A histidine on a helix of the target sat amid the site studied here, with small glycine and alanine neighbours along the helix and a second histidine on a nearby loop. The target was a DUF2513 domain-containing protein from Pseudomonas, possibly a single domain of it, and the binder was an antibody Fv. All structures and binding outcomes below were computed, and none was measured.

Target sequence: MKRDKELALRMLQVVQENADTEGMDLAHLRGALPGRHGVWTAEMIYHLGLLVEAGYLSKKAATDIDPTTVQLTWAGHDLIEQLMK

Starting heavy and light chains: VH: DVQLQESGPSLVKPSQTLSLTCSVTGDSFSDKPWSWIRKFPGNRLEYMGYVSYSGSTYYNPSLKSRISITRDTSKNQYYLDLNSVTTEDTATYYCANLYDFYWGQGTLVTVSA VL: DIVLTQSPATLSVTPGNSVSLSCRASQSVKQILHWYQQKSHESPRLLIKYAKTLESGIPSRFSGSGSGTDFTLSINSVETEDFGMYFCQQAGKYPYTFGGGTKLEIK

Predicted structure:
């Protein structure tokens, strides 16, 4: 599966625009992207995984009281700027 | 693909409990919020609360101790109980999933003596 | 609670003309704001999600813009099937809240 820089940028930008100090609900990240509601495509799963593993997003697993969240890292902010050049 | 359908009585007497059922058909038993929303005469909409598939709940503080939202995962149903109703609770009640944007067709409940 | 104020309350338009509907939030909802159309005796129909993302199957004459507290739904070249109620809904903070609506009437 090939990297899609446009999809990666879109994911990062959604988090940049919508996360607060506690991050962003992962379900809202999915909802903000095109396609069938609630369905993570293989491409979306792949790109989310790449961005988290590379340290551009951090992911906090759900607890009994909190949903799974994602947060943009310093490196993630830098990557947005790089991809927009 | 996913469909939501409200059912229950259309007329409830003051001081009684309003009880509604939402039947969910189609796919997806993922742990998502399943909500109740009501529309009053005059088109004002109020978010009432949710239950998740795992049983977590949220209730609008405006409804506080009067509201209970429960589910039965074996029947793919979730329920609204609103206690001690008054005529001010007359509204069209919708079940909905506001993360995936599924809405039921709504059911009018009139609270009248 | 986050109050969503929609204006105008009623908007009369001749088909073919363009309109804009306003939704203003009492505090920031970032981009987590959705626009619905609701016709008489129907459930709400999602038009725009997350301020600007067009829902699949919705005509491209609909568009959304804004972030934070000030949001706009635009309809380019209104068609007769567009009349009805339009409302915004925020999902940035519980309880979710809805605007009071704008009634779009065909002149």
């Amino acid at each position: 599966m090939k990297r899609d820089k446009e999809l990666a940028l879109r994911m990062l930008q959604v988090v940049q625009e919508n996360a607060d100090t506690e991050g962003m609900d992962l379900a809202h990240l999915r909802g903000a992207l095109p396609g069938r509601h609630g369905v993570w495509t293989a491409e979306m799963i792949y790109h989310l995984g790449l961005l988290v593993e590379a340290g551009y997003l951090s992911k906090k697993a759900a607890t009994d009281i909190d949903p799974t969240t994602v947060q943009l890292t310093w490196a993630g902010h830098d990557l947005i700027e790089q991809l927009m050049k | 693909d996913v469909q939501l359908q409200e059912s229950g009585p259309s007329l409830v007497k003051p001081s009684q409990t309003l009880s509604l059922t939402c039947s969910v058909t189609g796919d997806s038993f993922s742990d998502k919020p399943w909500s109740w929303i009501r529309k009053f005469p005059g088109n004002r909409l109020e978010y009432m609360g949710y239950v998740s598939y795992s049983g977590s709940t949220y209730y609008n503080p405006s409804l506080k101790s009067r509201i209970s939202i429960t589910r039965d995962t074996s029947k793919n149903q979730y329920y609204l109980d609103l206690n001690s109703v008054t005529t001010e609770d007359t509204a069209t009640y919708y079940c909905a999933n506001l993360y995936d944007f599924y809405w039921g067709q709504g059911t009018l409940v009139t609270v009248s003596a | 609670d986050i109050v969503l104020t929609q204006s105008p309350a009623t908007l009369s338009v001749t088909p073919g003309n363009s309109v804009s509907l306003s939704c203003r939030a009492s505090q920031s909802v970032k981009q987590i704001l959705h626009w619905y159309q609701q016709k008489s005796h129907e459930s709400p129909r999602l038009l725009i999600k997350y301020a600007k993302t067009l829902e699949s199957g919705i005509p491209s004459r609909f568009s959304g813009s804004g972030s934070g507290t000030d949001f706009t739904l635009s309809i380019n070249s209104v068609e007769t099937e567009d009349f009805g109620m339009y409302f915004c809904q925020q999902a940035g903070k519980y309880p979710y809240t809805f605007g009071g609506g704008t009634k779009l009437e065909i002149k």

Residues are numbered sequentially along each chain, not by an antibody convention. At the start, light Ile32, Tyr50 and Ala91 and heavy Tyr99 surrounded the target's helical His28, while heavy Asp100 and Phe101 and light Glu55 met its loop residue His37. Each design was compared with the parent sequence, the best found up to that point.

The first design, heavy Ser56 to His with heavy Tyr99 to Ile, was predicted to bind more avidly than the parent sequence. In CDR-H2, the serine had only grazed target Asp64, whereas the larger histidine packed against it and hydrogen-bonded to its backbone. In CDR-H3, the isoleucine gave up the tyrosine's hydrogen bond to target Asp25 and most of its packing on Ala27 and His28. At target His37, light Glu55 gained packing and heavy Asp100 lost a backbone hydrogen bond. Neither edit could be credited alone, and both were carried forward.

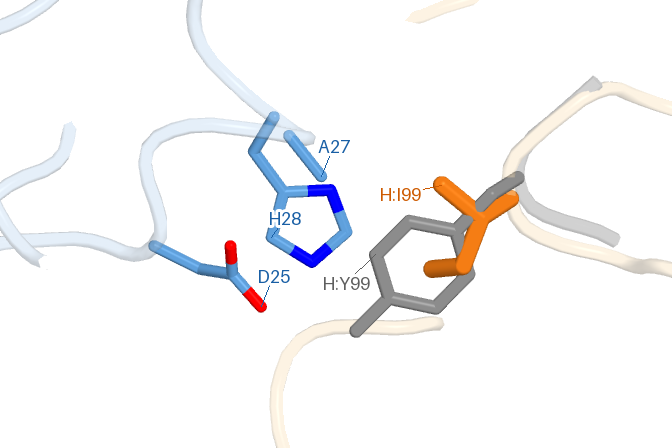
Heavy Tyr99 to Ile near target Asp25, Ala27 and His28, with the old side chain gray, the new one orange and target residues blue. Throughout, dashed lines are the polar contacts of just the one model drawn; the description keeps to bonds found in a majority of the models.

Light Gln31 to Phe with light Glu55 to Ala greatly weakened predicted binding. The glutamine, in CDR-L1, had packed on target Glu17 and made a backbone hydrogen bond to Asn18; the glutamate, in CDR-L2, had hydrogen-bonded to target His37. The variant could not be placed reliably on the target. Alanine could not supply that bond, and a phenyl ring may have suited the polar Glu17 patch poorly.

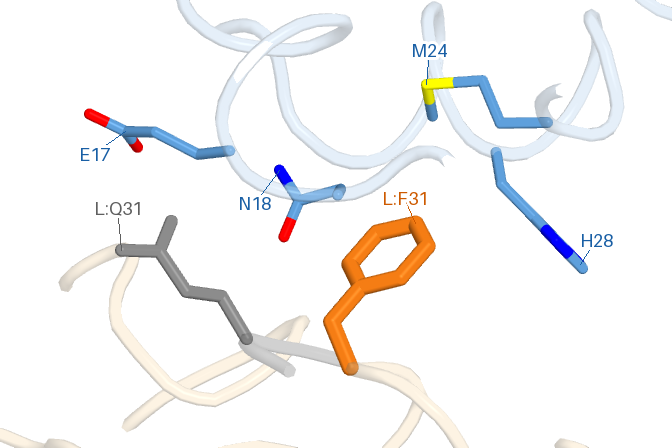
Light Gln31 to Phe near target Glu17, Asn18, Met24 and His28.

Heavy His56 to Lys with light Lys30 to His strongly disfavored binding in the model. The histidine had engaged target Asp64, and the CDR-L1 lysine had lain against target Asn18 and Asp20. No dependable complex emerged, so new contacts were unknown, but position 30 had lost a full positive charge beside an acid.

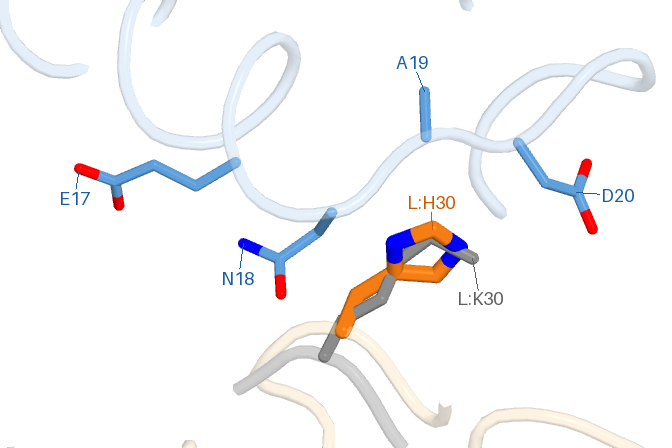
Light Lys30 to His near target Glu17, Asn18, Ala19 and Asp20.

With heavy Lys32 to Arg and heavy Tyr102 to Glu installed, the Fv was expected to be a far inferior binder. The CDR-H1 lysine had merely brushed target Gly38, as the CDR-H3 tyrosine had His37. Such faint contacts did not explain why the binding mode became uncertain, though trading a ring for a carboxylate might have disturbed CDR-H3.

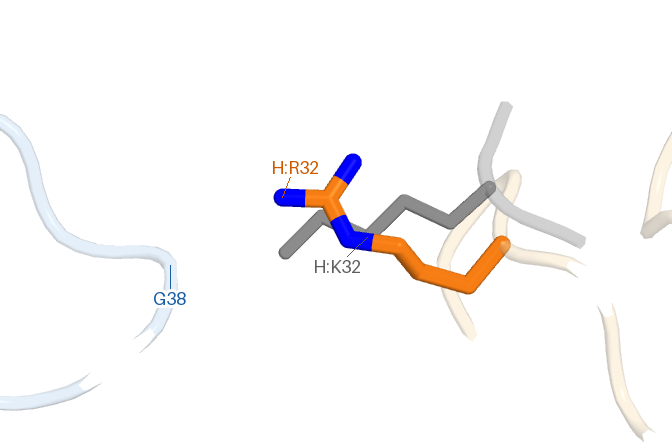
Heavy Lys32 to Arg near target Gly38.

Predicted binding after heavy Phe101 to Ser, light Lys30 to Leu and light Tyr50 to Lys deteriorated sharply, leaving no trustworthy pose. The phenylalanine had packed on target His37, and the lysine on Asn18 and Asp20. The CDR-L2 tyrosine had hydrogen-bonded to target His28 while covering it, Gly31 and Ala32. Small helical residues leave room for a flat ring, which a flexible lysine would probably replace poorly, but any of the edits could have contributed.

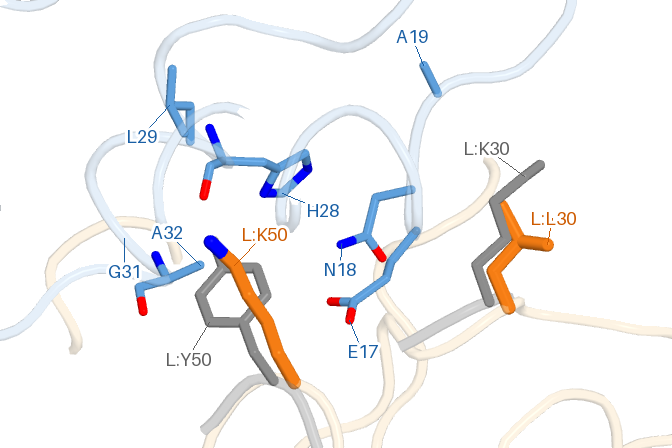
Light Tyr50 to Lys and Lys30 to Leu, laid onto the parent's pose, near target Glu17, Asn18, His28, Gly31 and Ala32.

The heavy Asp31 to Asn variant was predicted to bind far less avidly than the parent sequence. This CDR-H1 aspartate had made no lasting contact with the target, yet without its charge the model found no convincing complex. The contacts offered no explanation.

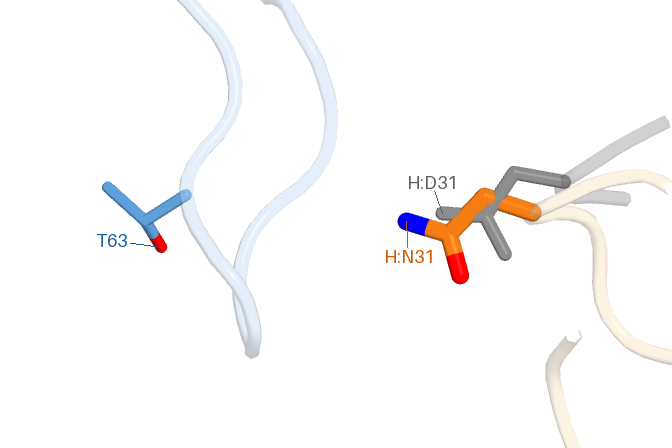
Heavy Asp31 to Asn near target Thr63.

Light Tyr50 to Arg with light Thr53 to Leu, both in CDR-L2, severely weakened computed binding. The tyrosine had covered the His28 stretch of the target helix, and the threonine had just reached Ala32. With the pose unresolved, the cause could only be inferred: arginine offers a flat group and hydrogen-bond donors, but brings a charge to a largely uncharged surface.

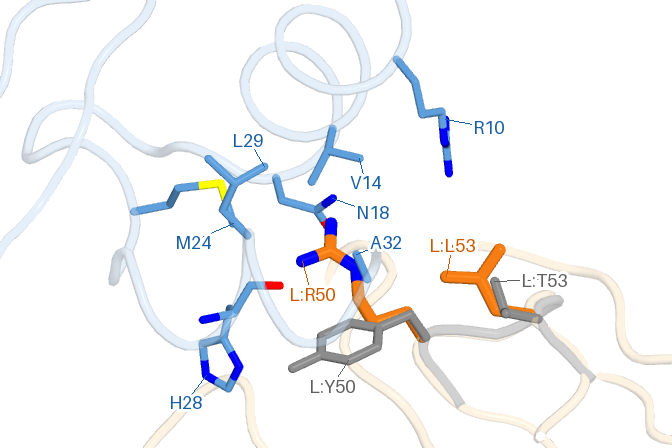
Light Tyr50 to Arg and Thr53 to Leu, laid onto the parent's pose, near target Asn18, His28, Leu29 and Ala32.

Light Ile32 to Thr with light Thr53 to Ile was predicted to disfavor binding heavily, and gave no settled pose. The CDR-L1 isoleucine had packed on target His28. Threonine kept the branched shape but offered less nonpolar surface, while the bulkier residue at 53 might have crowded target Ala32.

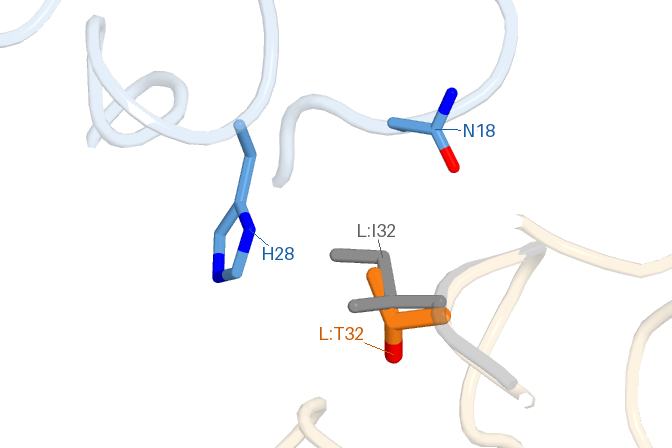
Light Ile32 to Thr, laid onto the parent's pose, near target Asn18 and His28.

With light Ile32 to Asn alone, the Fv was modelled as a much poorer binder that could not be docked with confidence. Both polar replacements had now fared badly, this one in isolation, suggesting that the ring of target His28 needed a hydrophobic partner here.

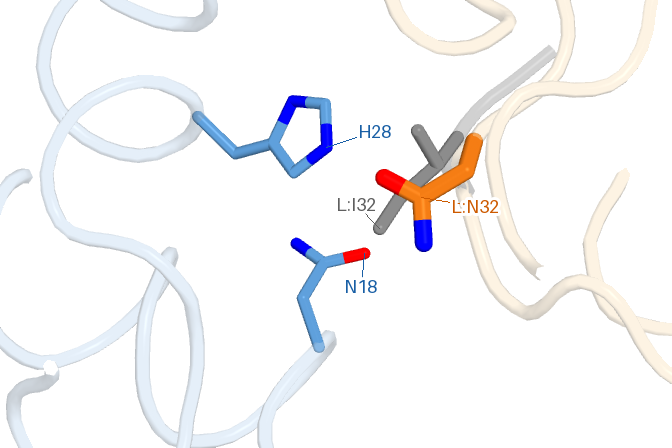
Light Ile32 to Asn, laid onto the parent's pose, near target Asn18 and His28.

Computed binding after heavy His56 to Ser, light Gln31 to Glu and light Thr53 to Ser fell steeply. No reliable arrangement was found. The first edit removed the ring that had engaged target Asp64, the second put an acid where glutamine had touched target Glu17, and the third trimmed a residue at the fringe of Ala32. Charge repulsion was a plausible but unproven contributor.

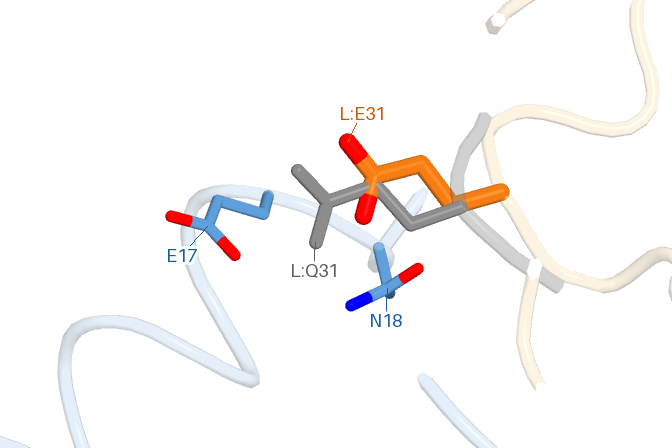
Light Gln31 to Glu near target Glu17 and Asn18.

The variant with heavy Tyr102 to Phe and light Tyr50 to Ser was expected to bind much less avidly, and its pose was indeterminate. Position 102, then only skimming target His37, lost a hydroxyl. Position 50 kept a hydroxyl but lost the ring spanning target His28, Gly31 and Ala32, which seemed the likelier cause. The parent sequence still carried only the first design's edits.

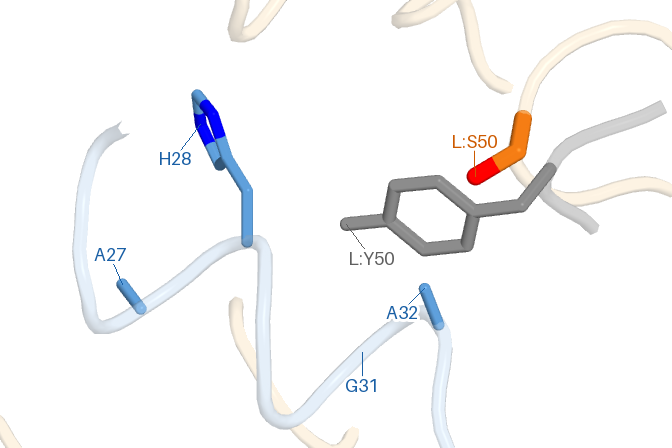
Light Tyr50 to Ser near target Ala27, His28, Gly31 and Ala32.

Heavy Tyr58 to Asn, light Ala91 to Ser and light Tyr94 to Leu together strengthened predicted binding. In CDR-L3, Ser91 kept the alanine's hydrogen bond to target His28, which was made through the backbone and needed no particular side chain. Positions 58 and 94 had no sustained target contact before or after. The contacts left the gain unexplained, and all three edits entered the parent sequence.

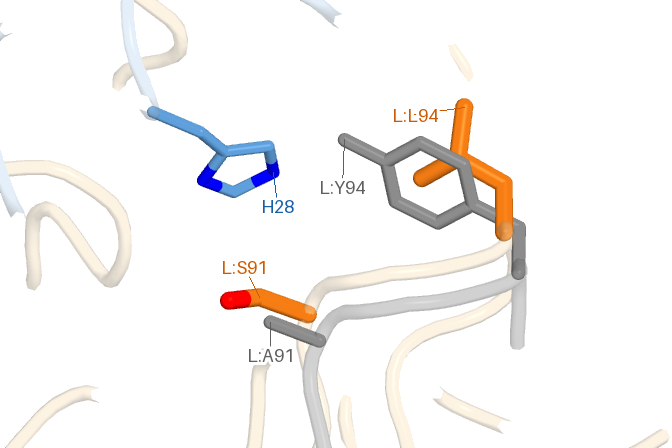
Light Ala91 to Ser and Tyr94 to Leu near target His28.

Heavy Pro33 to Thr, in CDR-H1, favored binding in the model and was retained. Neither residue held a contact with the target. Replacing proline frees the backbone and restores an amide hydrogen, so the benefit may have come indirectly through loop shape.

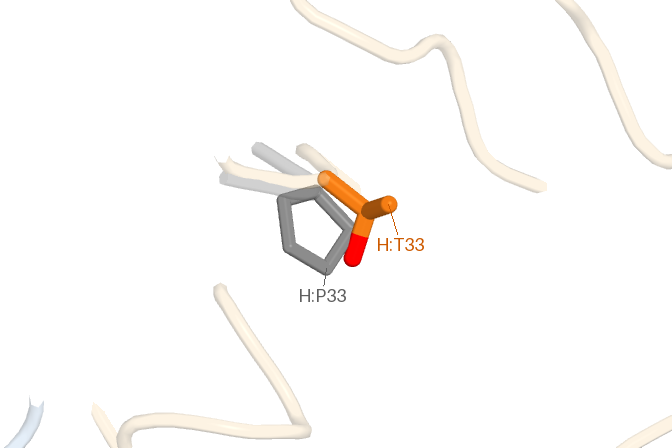
Heavy Pro33 to Thr, with no target residue close enough to be drawn.

With light Gln31 to Ser installed, the Fv was predicted to be a roughly equivalent binder. Serine preserved the packing on target Glu17 and the backbone hydrogen bond to Asn18, and added a hydrogen bond to Glu17. An exposed bond competes with water, which may be why it brought no clear gain. The parent sequence kept glutamine.

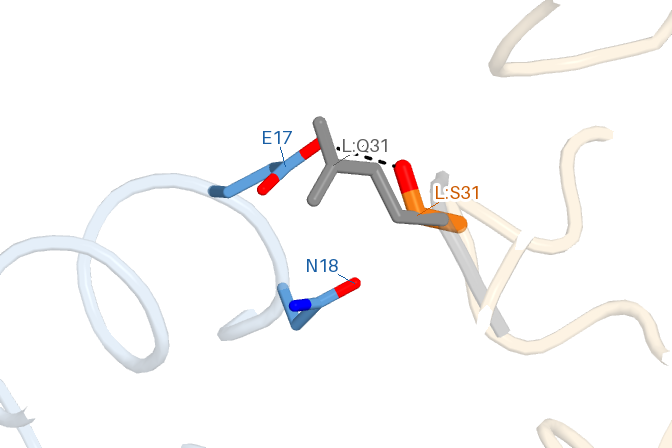
Light Gln31 to Ser near target Glu17 and Asn18.

Modelled binding after light Lys49 to Leu and light Tyr50 to Leu deteriorated greatly, with no credible pose. The framework lysine, despite lying near the like-charged target Arg30, had hydrogen-bonded to the backbone of Gly31 and Leu33. Carbonyls at the end of a helix suit such a donor. The leucine side chains could replace neither those bonds nor the tyrosine's bond to target His28.

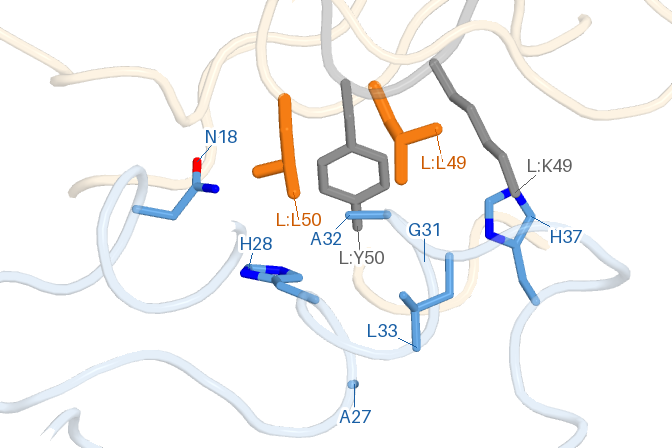
Light Lys49 to Leu and Tyr50 to Leu near target His28, Gly31, Ala32, Leu33 and His37.

The variant with heavy Leu98 to Ile and light Thr53 to Ser was predicted to bind more avidly, and became the parent sequence. Position 98, in CDR-H3, had no stable target contact with either side chain, and serine grazed target Ala32 as threonine had, so contacts did not account for the gain. The result suggested that Ser53 had not caused the loss seen when it accompanied heavy Ser56 and light Glu31.

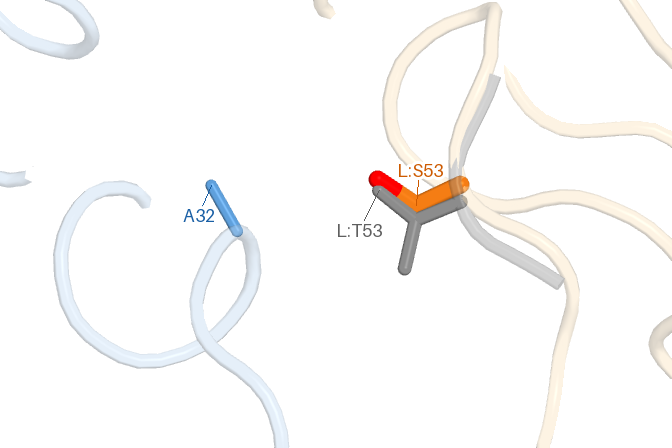
Light Thr53 to Ser near target Ala32.

Heavy Tyr102 to Ser with light Glu55 to His weakened predicted binding by a wide margin. By now the tyrosine packed on target His37 and hydrogen-bonded to its backbone; serine did neither. His55 packed on His37 but lost the glutamate's hydrogen bond. Heavy Lys32 also lost a hydrogen bond to the backbone of target Gly38, and heavy Asp100 its packing there, suggesting a looser hold on the whole loop. Neither edit was kept.

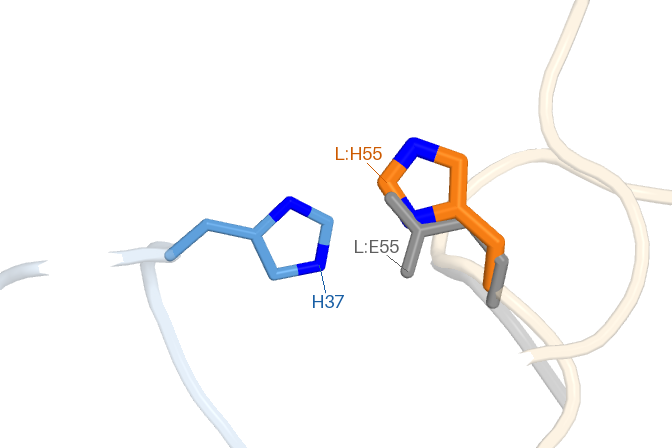
Light Glu55 to His near target His37.

The best design overall carried heavy Thr33, His56, Asn58, Ile98 and Ile99 with light Ser53, Ser91 and Leu94. It was predicted to bind far better than the start, through a confidently modelled interface in which heavy His56 now packed on target Ile65.

Final heavy and light chains: VH: DVQLQESGPSLVKPSQTLSLTCSVTGDSFSDKTWSWIRKFPGNRLEYMGYVSYSGHTNYNPSLKSRISITRDTSKNQYYLDLNSVTTEDTATYYCANIIDFYWGQGTLVTVSA VL: DIVLTQSPATLSVTPGNSVSLSCRASQSVKQILHWYQQKSHESPRLLIKYAKSLESGIPSRFSGSGSGTDFTLSINSVETEDFGMYFCQQSGKLPYTFGGGTKLEIK

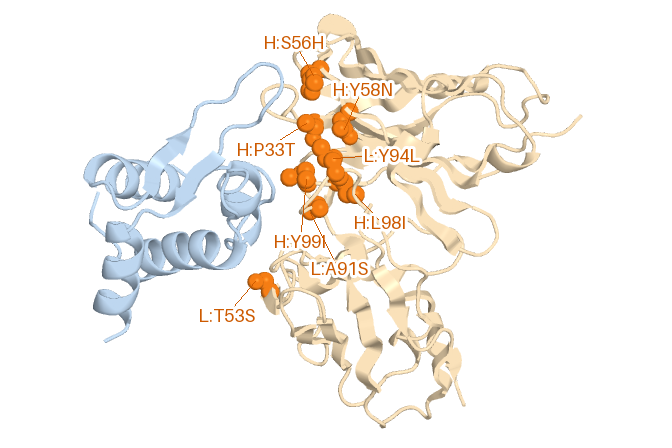
The final complex, with the target pale blue, the binder pale orange and side chains that differ from the start as orange spheres.

The predictions favored a binder that enclosed both target histidines. At His28, that meant a hydrophobic light Ile32, a backbone hydrogen bond from light 91, and the ring and hydroxyl of light Tyr50, with light Lys49 donating bonds at the helix end. At His37, it meant aromatic heavy Phe101 and Tyr102 and an acceptor at light Glu55, with heavy Lys32 and Asp100 holding Gly38. Near target Glu17, neutral polar glutamine or serine suited light 31.

The clearest edits to avoid were asparagine at light 32 or heavy 31, each unfavorable alone. Replacing light Lys30, Tyr50 or Glu55, or heavy Tyr102, was also disfavored, though only in combination with other edits. The predicted gains came from designs that left these residues intact and varied the periphery and the supporting loops.